# A nanobody against the helical face of a YlbF family regulator

The site on this Streptococcus YlbF family regulator poses a mixed chemical problem. Its helices display hydrophobic side chains among lysines, glutamines and glutamates, so a binder must cover greasy patches while accommodating polar groups that would otherwise face water. Every structure and outcome here is a computational prediction, and none comes from an assay.

Target sequence: MTTYEQALSQLKELLSQHDTIQSFKEAQAKIEQLPDLTENVIAMKSYQQKAVLMQKLDKPQASEDNAHASQQLKDSLDELPIVQDYRRQMQDASDLLSHITKRIEDQINKELSNGK

Starting nanobody: QVQLVESGGGLVQPGGSLRLSCAASGFSLVTYRMGWYRQAPGKQRELVARFPFFEDDNYADSVKGRFTISGDNAKNTVYLQMNSLKPEDTAVYYCNAEALPFSEDEDEYKYWGQGTQVTVSS

Computed backbone of the complex, before any changes:
């Protein structure tokens, strides 16, 4: 009961030490130090939900006003370097995981073929 | 230490509404991917709604238009507003937080609450 579980544990430890994963963790930590950023994300989502509600209540001007407020926050957030950096680091971490998952799948398929 | 405490479950009639709350401690809402899952008797746990950082909220097809996920940064709390409830929505609802984008499966990077029961019955 040790072969695949030990290999997986070693892989998780190596991944946790990988520069790409550490850079993503650092980007997360920077975001966590900015509570105003959290407030803006929540407000953006709240405005979008209010726009949907006002549409259902047949209040098209109120719906449009809330949609505009949401879009202004979204545009402001998308322009922040710290948000752009976070997204880049997340994409790099995701790409690393995808490559490693594929190599594990290839090795498993190879061993299954050998096990006839 | 990350902790998640759900509340707001209960018994409700079909067509009714409930609001679930998940109070979090030990982290910021923005850096964890918050979500709600549910598990009905005899079924596997399934995603209901997810509150991803900087992305649109995500919902299971079966709840779109009826359920809304939201957050309150001051209270470090995520909510699930459930409207137009159906008997099929009966389940234990679990709050979830994920720390890393590739932690799809294991305990070290996923945190779960103890669950809150929602029962939709006449």
């Amino acid at each position: 009961m040790t072969t695949y579980e030990q290999a997986l544990s070693q892989l998780k430890e190596l991944l946790s030490q990988h520069d790409t994963i550490q850079s993503f963790k650092e980007a997360q930590a920077k975001i966590e130090q900015l509570p105003d950023l959290t407030e803006n994300v929540i407000a953006m989502k709240s405005y979008q939900q209010k726009a949907v509600l006002m549409q259902k209540l047949d209040k098209p001007q109120a719906s449009e006003d809330n949609a505009h407020a949401s879009q202004q926050l979204k545009d402001s957030l998308d322009e922040l370097p710290i948000v752009q950096d976070y997204r880049r680091q997340m994409q790099d971490a995701s790409d690393l995981l995808s490559h490693i998952t594929k190599r594990i799948e290839d090795q498993i398929n190879k061993e299954l073929s050998n096990g006839k | 230490q990350v902790q998640l405490v759900e509340s707001g479950g209960g018994l409700v009639q079909p067509g009714g509404s409930l609001r679930l709350s998940c109070a979090a401690s030990g982290f910021s809402l923005v850096t964890y991917r918050m979500g709600w899952y549910r598990q009905a008797p005899g079924k596997q746990r399934e995603l209901v709604a997810r509150f991803p950082f900087f992305e649109d909220d995500n919902y299971a097809d079966s709840v779109k238009g009826r359920f809304t996920i939201s957050g309150d940064n001051a209270k470090n709390t995520v909510y699930l507003q459930m409207n137009s409830l159906k008997p099929e929505d009966t389940a234990v609802y679990y709050c979830n937080a994920e720390a890393l984008p590739f932690s799809e499966d294991e305990d070290e990077y996923k945190y779960w609450g103890q669950g809150t029961q929602v029962t939709v019955s006449s």

Residues are numbered sequentially along each chain, not by an antibody scheme. Mutations are always in the binder, and each step is compared with the best design so far.

## CDR2 and the neighbouring loops

The first step combines Pro52Ala in CDR2 with Ser103Thr in CDR3, and predicted binding is improved. Ala52 keeps proline's backbone hydrogen bond to target Lys45, while Thr103 grazes target Lys12, where serine had no steady contact. The pose shifts, moving binder Phe53 from target Ile31 onto Thr38 and Ile42. Neither mutation can be credited alone, and both are carried forward.

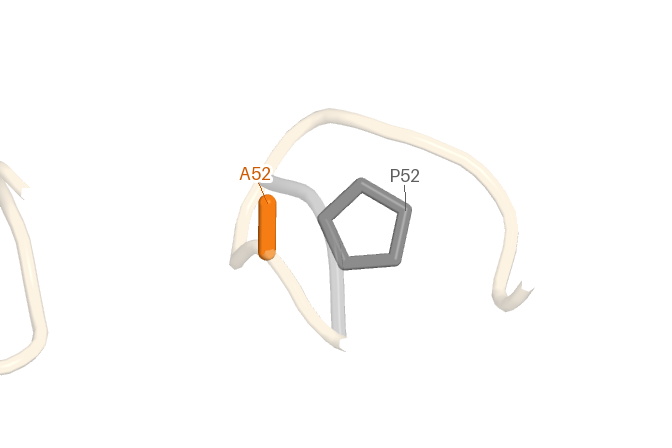
Pro52Ala, with the old side chain gray and the new one orange; target residues, blue in these close-ups, are too distant to appear here. Here and below, any dashes link polar atoms that lie close in one sampled model; the discussion ignores those that don't recur across predictions.

Glu55Pro, in CDR2, is predicted to be severely damaging. Glu55 hydrogen-bonds to target Lys45 through its backbone, and the variant cannot be placed with confidence. Proline lacks an amide hydrogen and restricts the backbone, which may disrupt this loop.

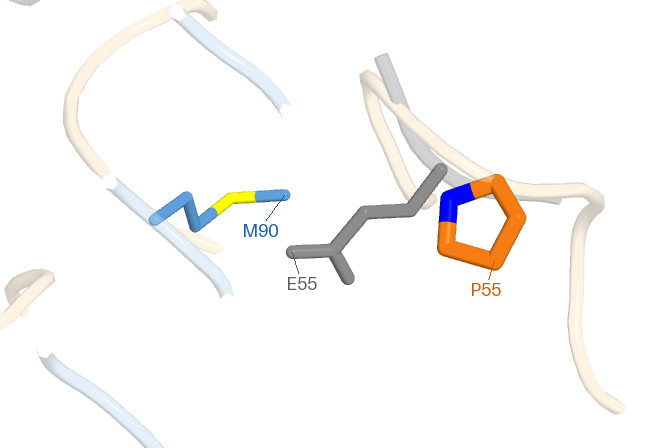
Glu55Pro beside target Met90.

With Val30Asn in CDR1, the nanobody is far less likely to bind, by the model. Valine rests against target Ile31, Glu32 and Thr38, whereas the asparagine variant has no reliable pose. A polar amide probably suits this partly hydrophobic patch poorly.

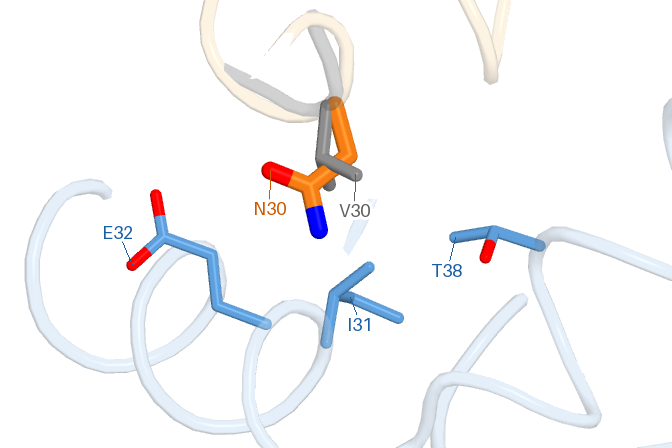
Val30Asn, laid onto the earlier pose, with target Ile31, Glu32 and Thr38.

## CDR3 and CDR2 around target Phe24 and Met90

Leu100Met, in CDR3, is predicted to be neutral. Methionine lies against target Phe24 just as leucine does, so one flexible hydrophobic side chain seems to substitute for another. Leucine stays.

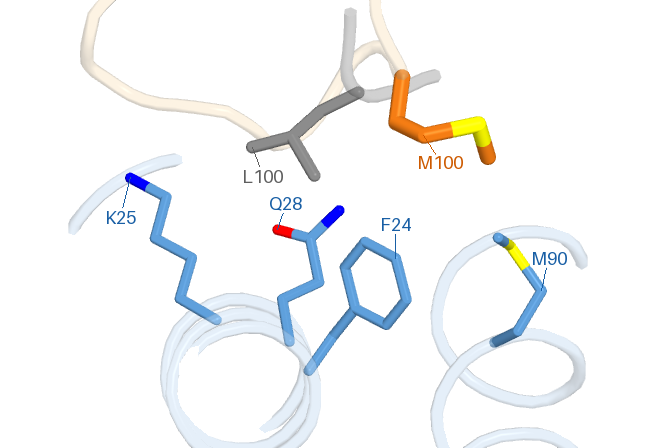
Leu100Met with target Phe24, Lys25, Gln28 and Met90.

Pairing Arg33Ile in CDR1 with Glu55Gly is predicted to be strongly deleterious. Before the change, Arg33 leans on target Met90 and the Glu55 backbone bonds to Lys45; afterwards, no trustworthy pose emerges. Lost packing or a looser CDR2 could be responsible, and this step cannot separate them.

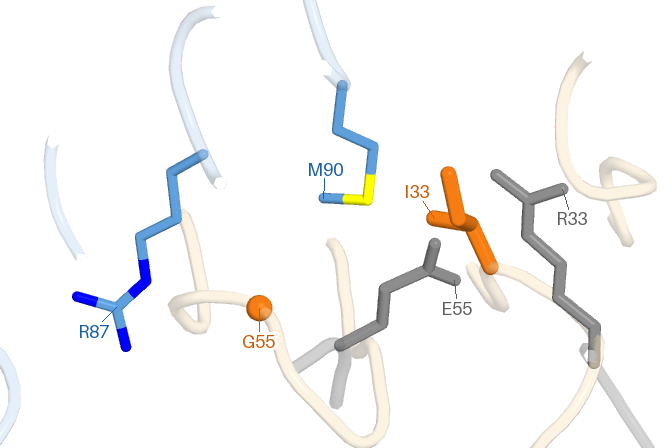
Arg33Ile and Glu55Gly with target Arg87 and Met90.

Leu100Phe leaves predicted binding essentially unchanged. The ring keeps target Phe24, reaches Met90, Ala93, Ser94 and Leu97, and comes with a backbone hydrogen bond to Gln28. Extra contacts need not make a better design, and these do not explain the flat result. Leucine again stays.

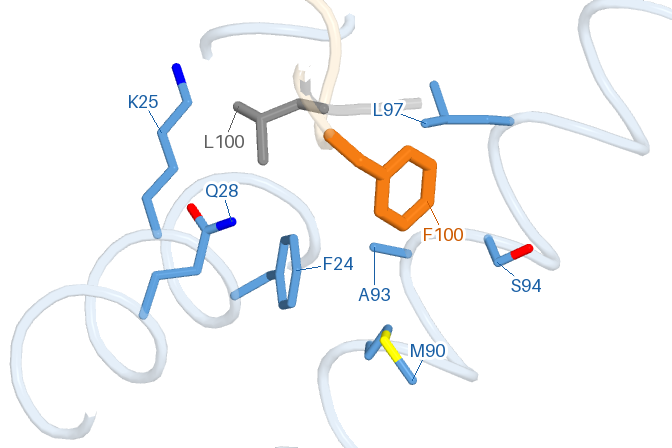
Leu100Phe among target Phe24, Gln28, Met90, Ala93, Ser94 and Leu97.

Predicted binding is reduced by Glu55Asp. Both the negative charge and the backbone bond to target Lys45 survive, so the contacts offer no clear cause. Glutamate's extra length, or its backbone preferences, may suit the loop better.

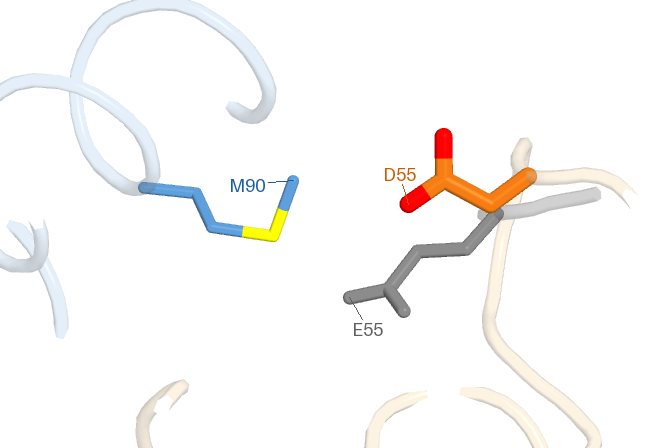
Glu55Asp near target Met90.

Pro101Val and Glu104Gly, made together in CDR3, are predicted to be advantageous. Proline sat on target Met90 and Leu97, while valine meets Phe24 and Ala93. Position 104 only brushes target Lys12, before and after. Binder Leu100 leaves Phe24, and Thr103 settles onto target Ile21, Phe24 and Lys25. A freer backbone plausibly lets the loop fit this hydrophobic patch, though the contributions are not separable. Both mutations join the best design so far.

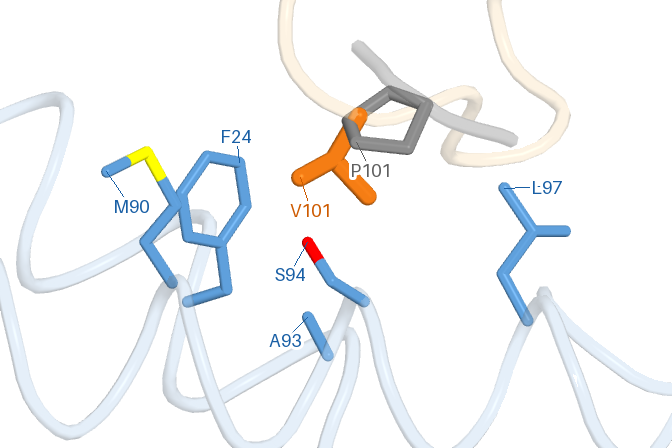
Pro101Val with target Phe24, Met90, Ala93 and Leu97.

The next step, Gly104Asp with Glu106Asp, makes the design less likely to bind, by the model. Asp104 skims target Ser16 and Lys25 instead of Lys12, and position 106 trades its backbone hydrogen bond to Lys12 for simple packing. Binder Thr103 loses Phe24 and Lys25, and Asp105 loses its salt bridge to Lys25. Even near lysines, added negative charge apparently cannot make up for a displaced loop.

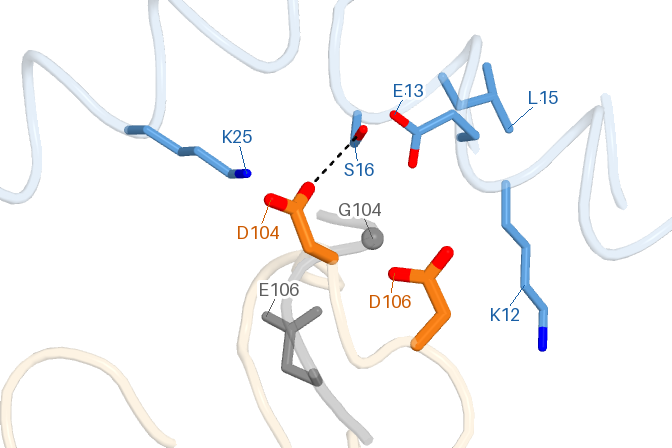
Gly104Asp and Glu106Asp with target Lys12, Ser16 and Lys25.

## CDR2 along target Thr38 to Lys45, with CDR3

Phe53Val plus Thr103Glu is predicted to be deleterious. Val53 retains target Thr38 and Val41 and gains a backbone bond to Lys45, but no longer reaches Ile42. Glu103 has no steady contact where threonine touched Ile21, Phe24 and Lys25, and the binder's Asp105 salt bridge disappears. Either loss of packing could account for the result.

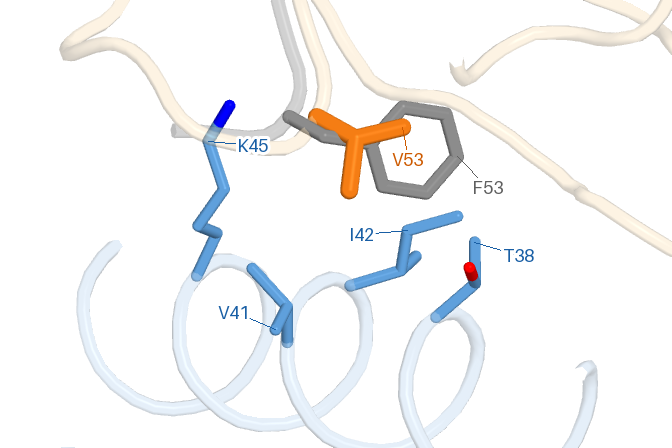
Phe53Val with target Thr38, Val41, Ile42 and Lys45.

Predicted binding is sharply reduced when Phe51Tyr in CDR2 accompanies Tyr109Lys in CDR3. Tyr51 lies against target Lys45 as phenylalanine does, and neither residue at 109 steadily touches the target. The contacts leave the drop unexplained; an awkwardly placed hydroxyl or altered support for CDR3 are possibilities.

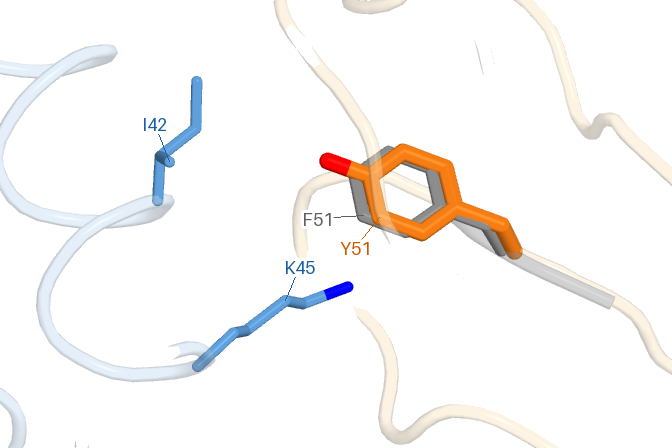
Phe51Tyr beside target Ile42 and Lys45.

On its own, Phe51His is predicted to be damaging. Histidine still meets target Lys45, but nearby binder Phe53 loses Ile42. Lysine has a long hydrocarbon stem, and phenylalanine's size and nonpolar face may suit it better than this smaller, polar ring.

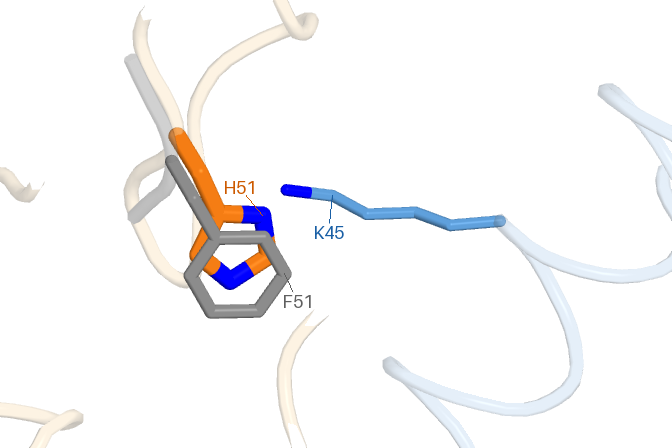
Phe51His against target Lys45.

Glu55Trp together with Gly104Met is much less likely to bind, by the model. Trp55 keeps the backbone bond to target Lys45 and adds packing on Arg87 and Met90. Met104 loses glycine's faint touch on Lys12, and binder Thr103 lets go of Ile21 and Lys25. The added bulk may cost more in loop fit than it gains in surface, at either position.

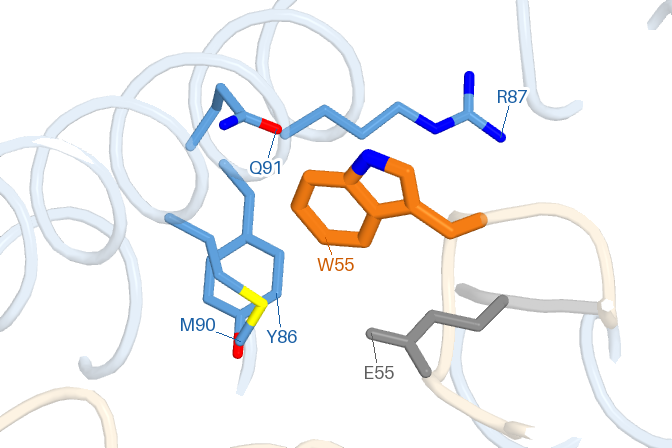
Glu55Trp with target Tyr86, Arg87, Met90 and Gln91.

The combination of Phe51Pro and Asp105Gly is predicted to be highly deleterious. It removes both the ring on target Lys45 and the carboxylate paired with Lys25, and the model finds no dependable pose. Either loss might matter, as might proline's strain on the backbone.

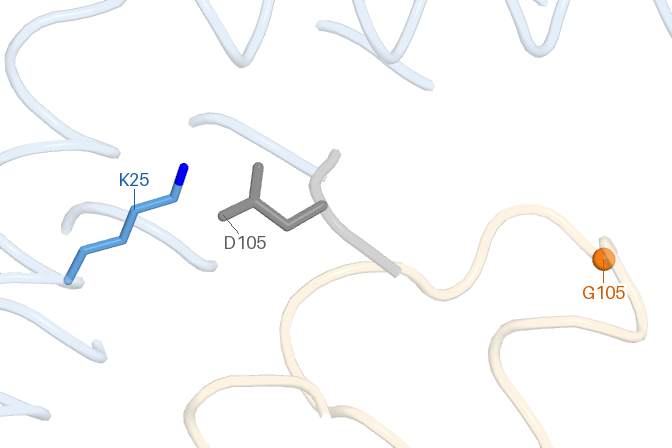
Asp105Gly, laid onto the earlier pose, with target Lys25.

## CDR1 and CDR2 along target Gln28 to Lys45

Thr31Gly, in CDR1, is predicted to be beneficial. Threonine presses against target Gln28 and Glu32, whereas glycine makes only glancing contact with Gln28, and binder Val30 now packs on Glu32. Removing the side chain may relieve crowding or let the loop bend more comfortably. Similar Val30 packing also appears in variants that fare worse, so it is an incomplete explanation. The mutation is carried forward.

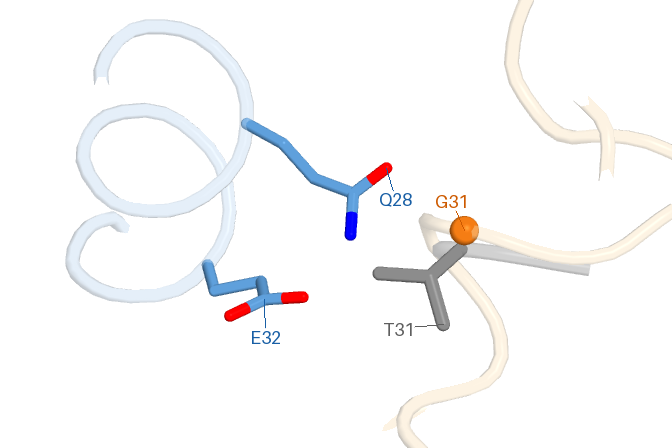
Thr31Gly with target Gln28 and Glu32.

With Phe51Leu and Phe53Tyr, predicted binding is reduced. Leu51 still touches target Lys45, and Tyr53 still covers Thr38, Val41 and Ile42. Unchanged partners reveal no cause, although the loss of a ring at 51 or the burial of a hydroxyl at 53 could contribute.

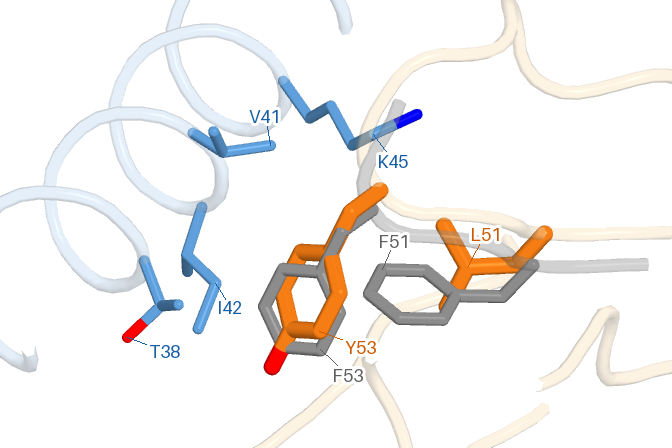
Phe51Leu and Phe53Tyr with target Thr38, Val41, Ile42 and Lys45.

Phe53Ile with Gly104Thr is predicted to be damaging. Like valine, isoleucine keeps target Thr38 and Val41 and gains a backbone bond to Lys45, but misses Ile42. Thr104 loses glycine's light contacts with Lys12 and Ser16. Binder Val101 gains target Ile21, but Thr103 loses Ile21 and Phe24, and the Asp105 salt bridge breaks. Each replacement of Gly104 coincides with weaker Thr103 packing, suggesting that glycine shapes this turn, although none is tested alone.

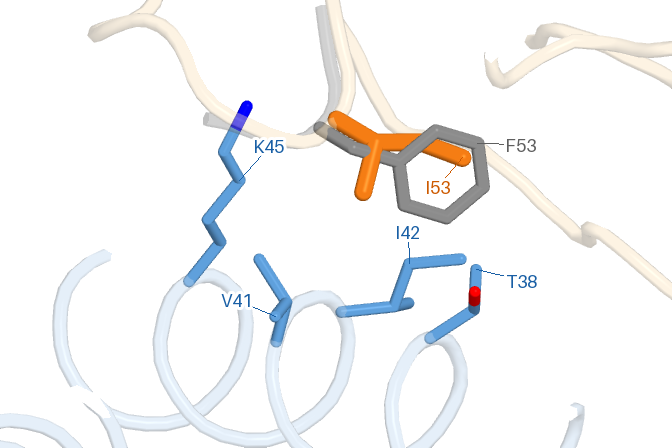
Phe53Ile with target Thr38, Val41, Ile42 and Lys45.

## The whole interface

The best design overall carries Thr31Gly, Pro52Ala, Pro101Val, Ser103Thr and Glu104Gly. Its predicted binding is greatly improved over the start, and its interface is modelled with confidence.

Final nanobody: QVQLVESGGGLVQPGGSLRLSCAASGFSLVGYRMGWYRQAPGKQRELVARFAFFEDDNYADSVKGRFTISGDNAKNTVYLQMNSLKPEDTAVYYCNAEALVFTGDEDEYKYWGQGTQVTVSS

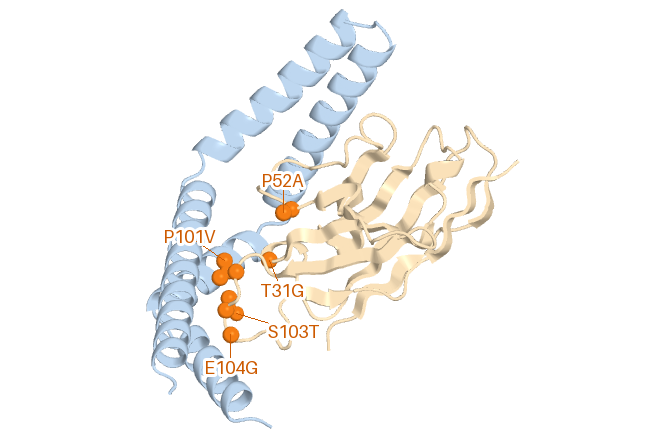
The final complex, with the target pale blue, the binder pale orange and the side chains that differ from the start as orange spheres.

In CDR2, the predictions favor Phe51 against target Lys45 and Phe53 across Thr38, Val41 and Ile42, though position 53 is only varied alongside other mutations. Lys45 also pairs with binder Asp57 and bonds to the backbones of Ala52 and Glu55, where glutamate is preferred. Binder Phe54 covers target Ile31, Leu37, Val41, Val83 and Tyr86, while framework Thr68 and Ile69 meet Gln49 and Asn73 meets Thr38; these positions are untested.

In CDR1, the predictions favor hydrophobic Val30 on target Ile31, followed by glycine. In CDR3, they favor Val101 and Thr103 around target Phe24, glycine at 104, and Asp105 paired with Lys25. Binder Phe102 and Glu106 reach target Lys12, and position 100 tolerates leucine, methionine or phenylalanine.

The predictions argue against polar replacements at 30 and 51, proline or a shorter acid at 55, and, more tentatively, smaller side chains at 53 or any side chain at 104. They favor well-fitted hydrophobic patches and preserved contacts with the target's lysines over bulk added for its own sake.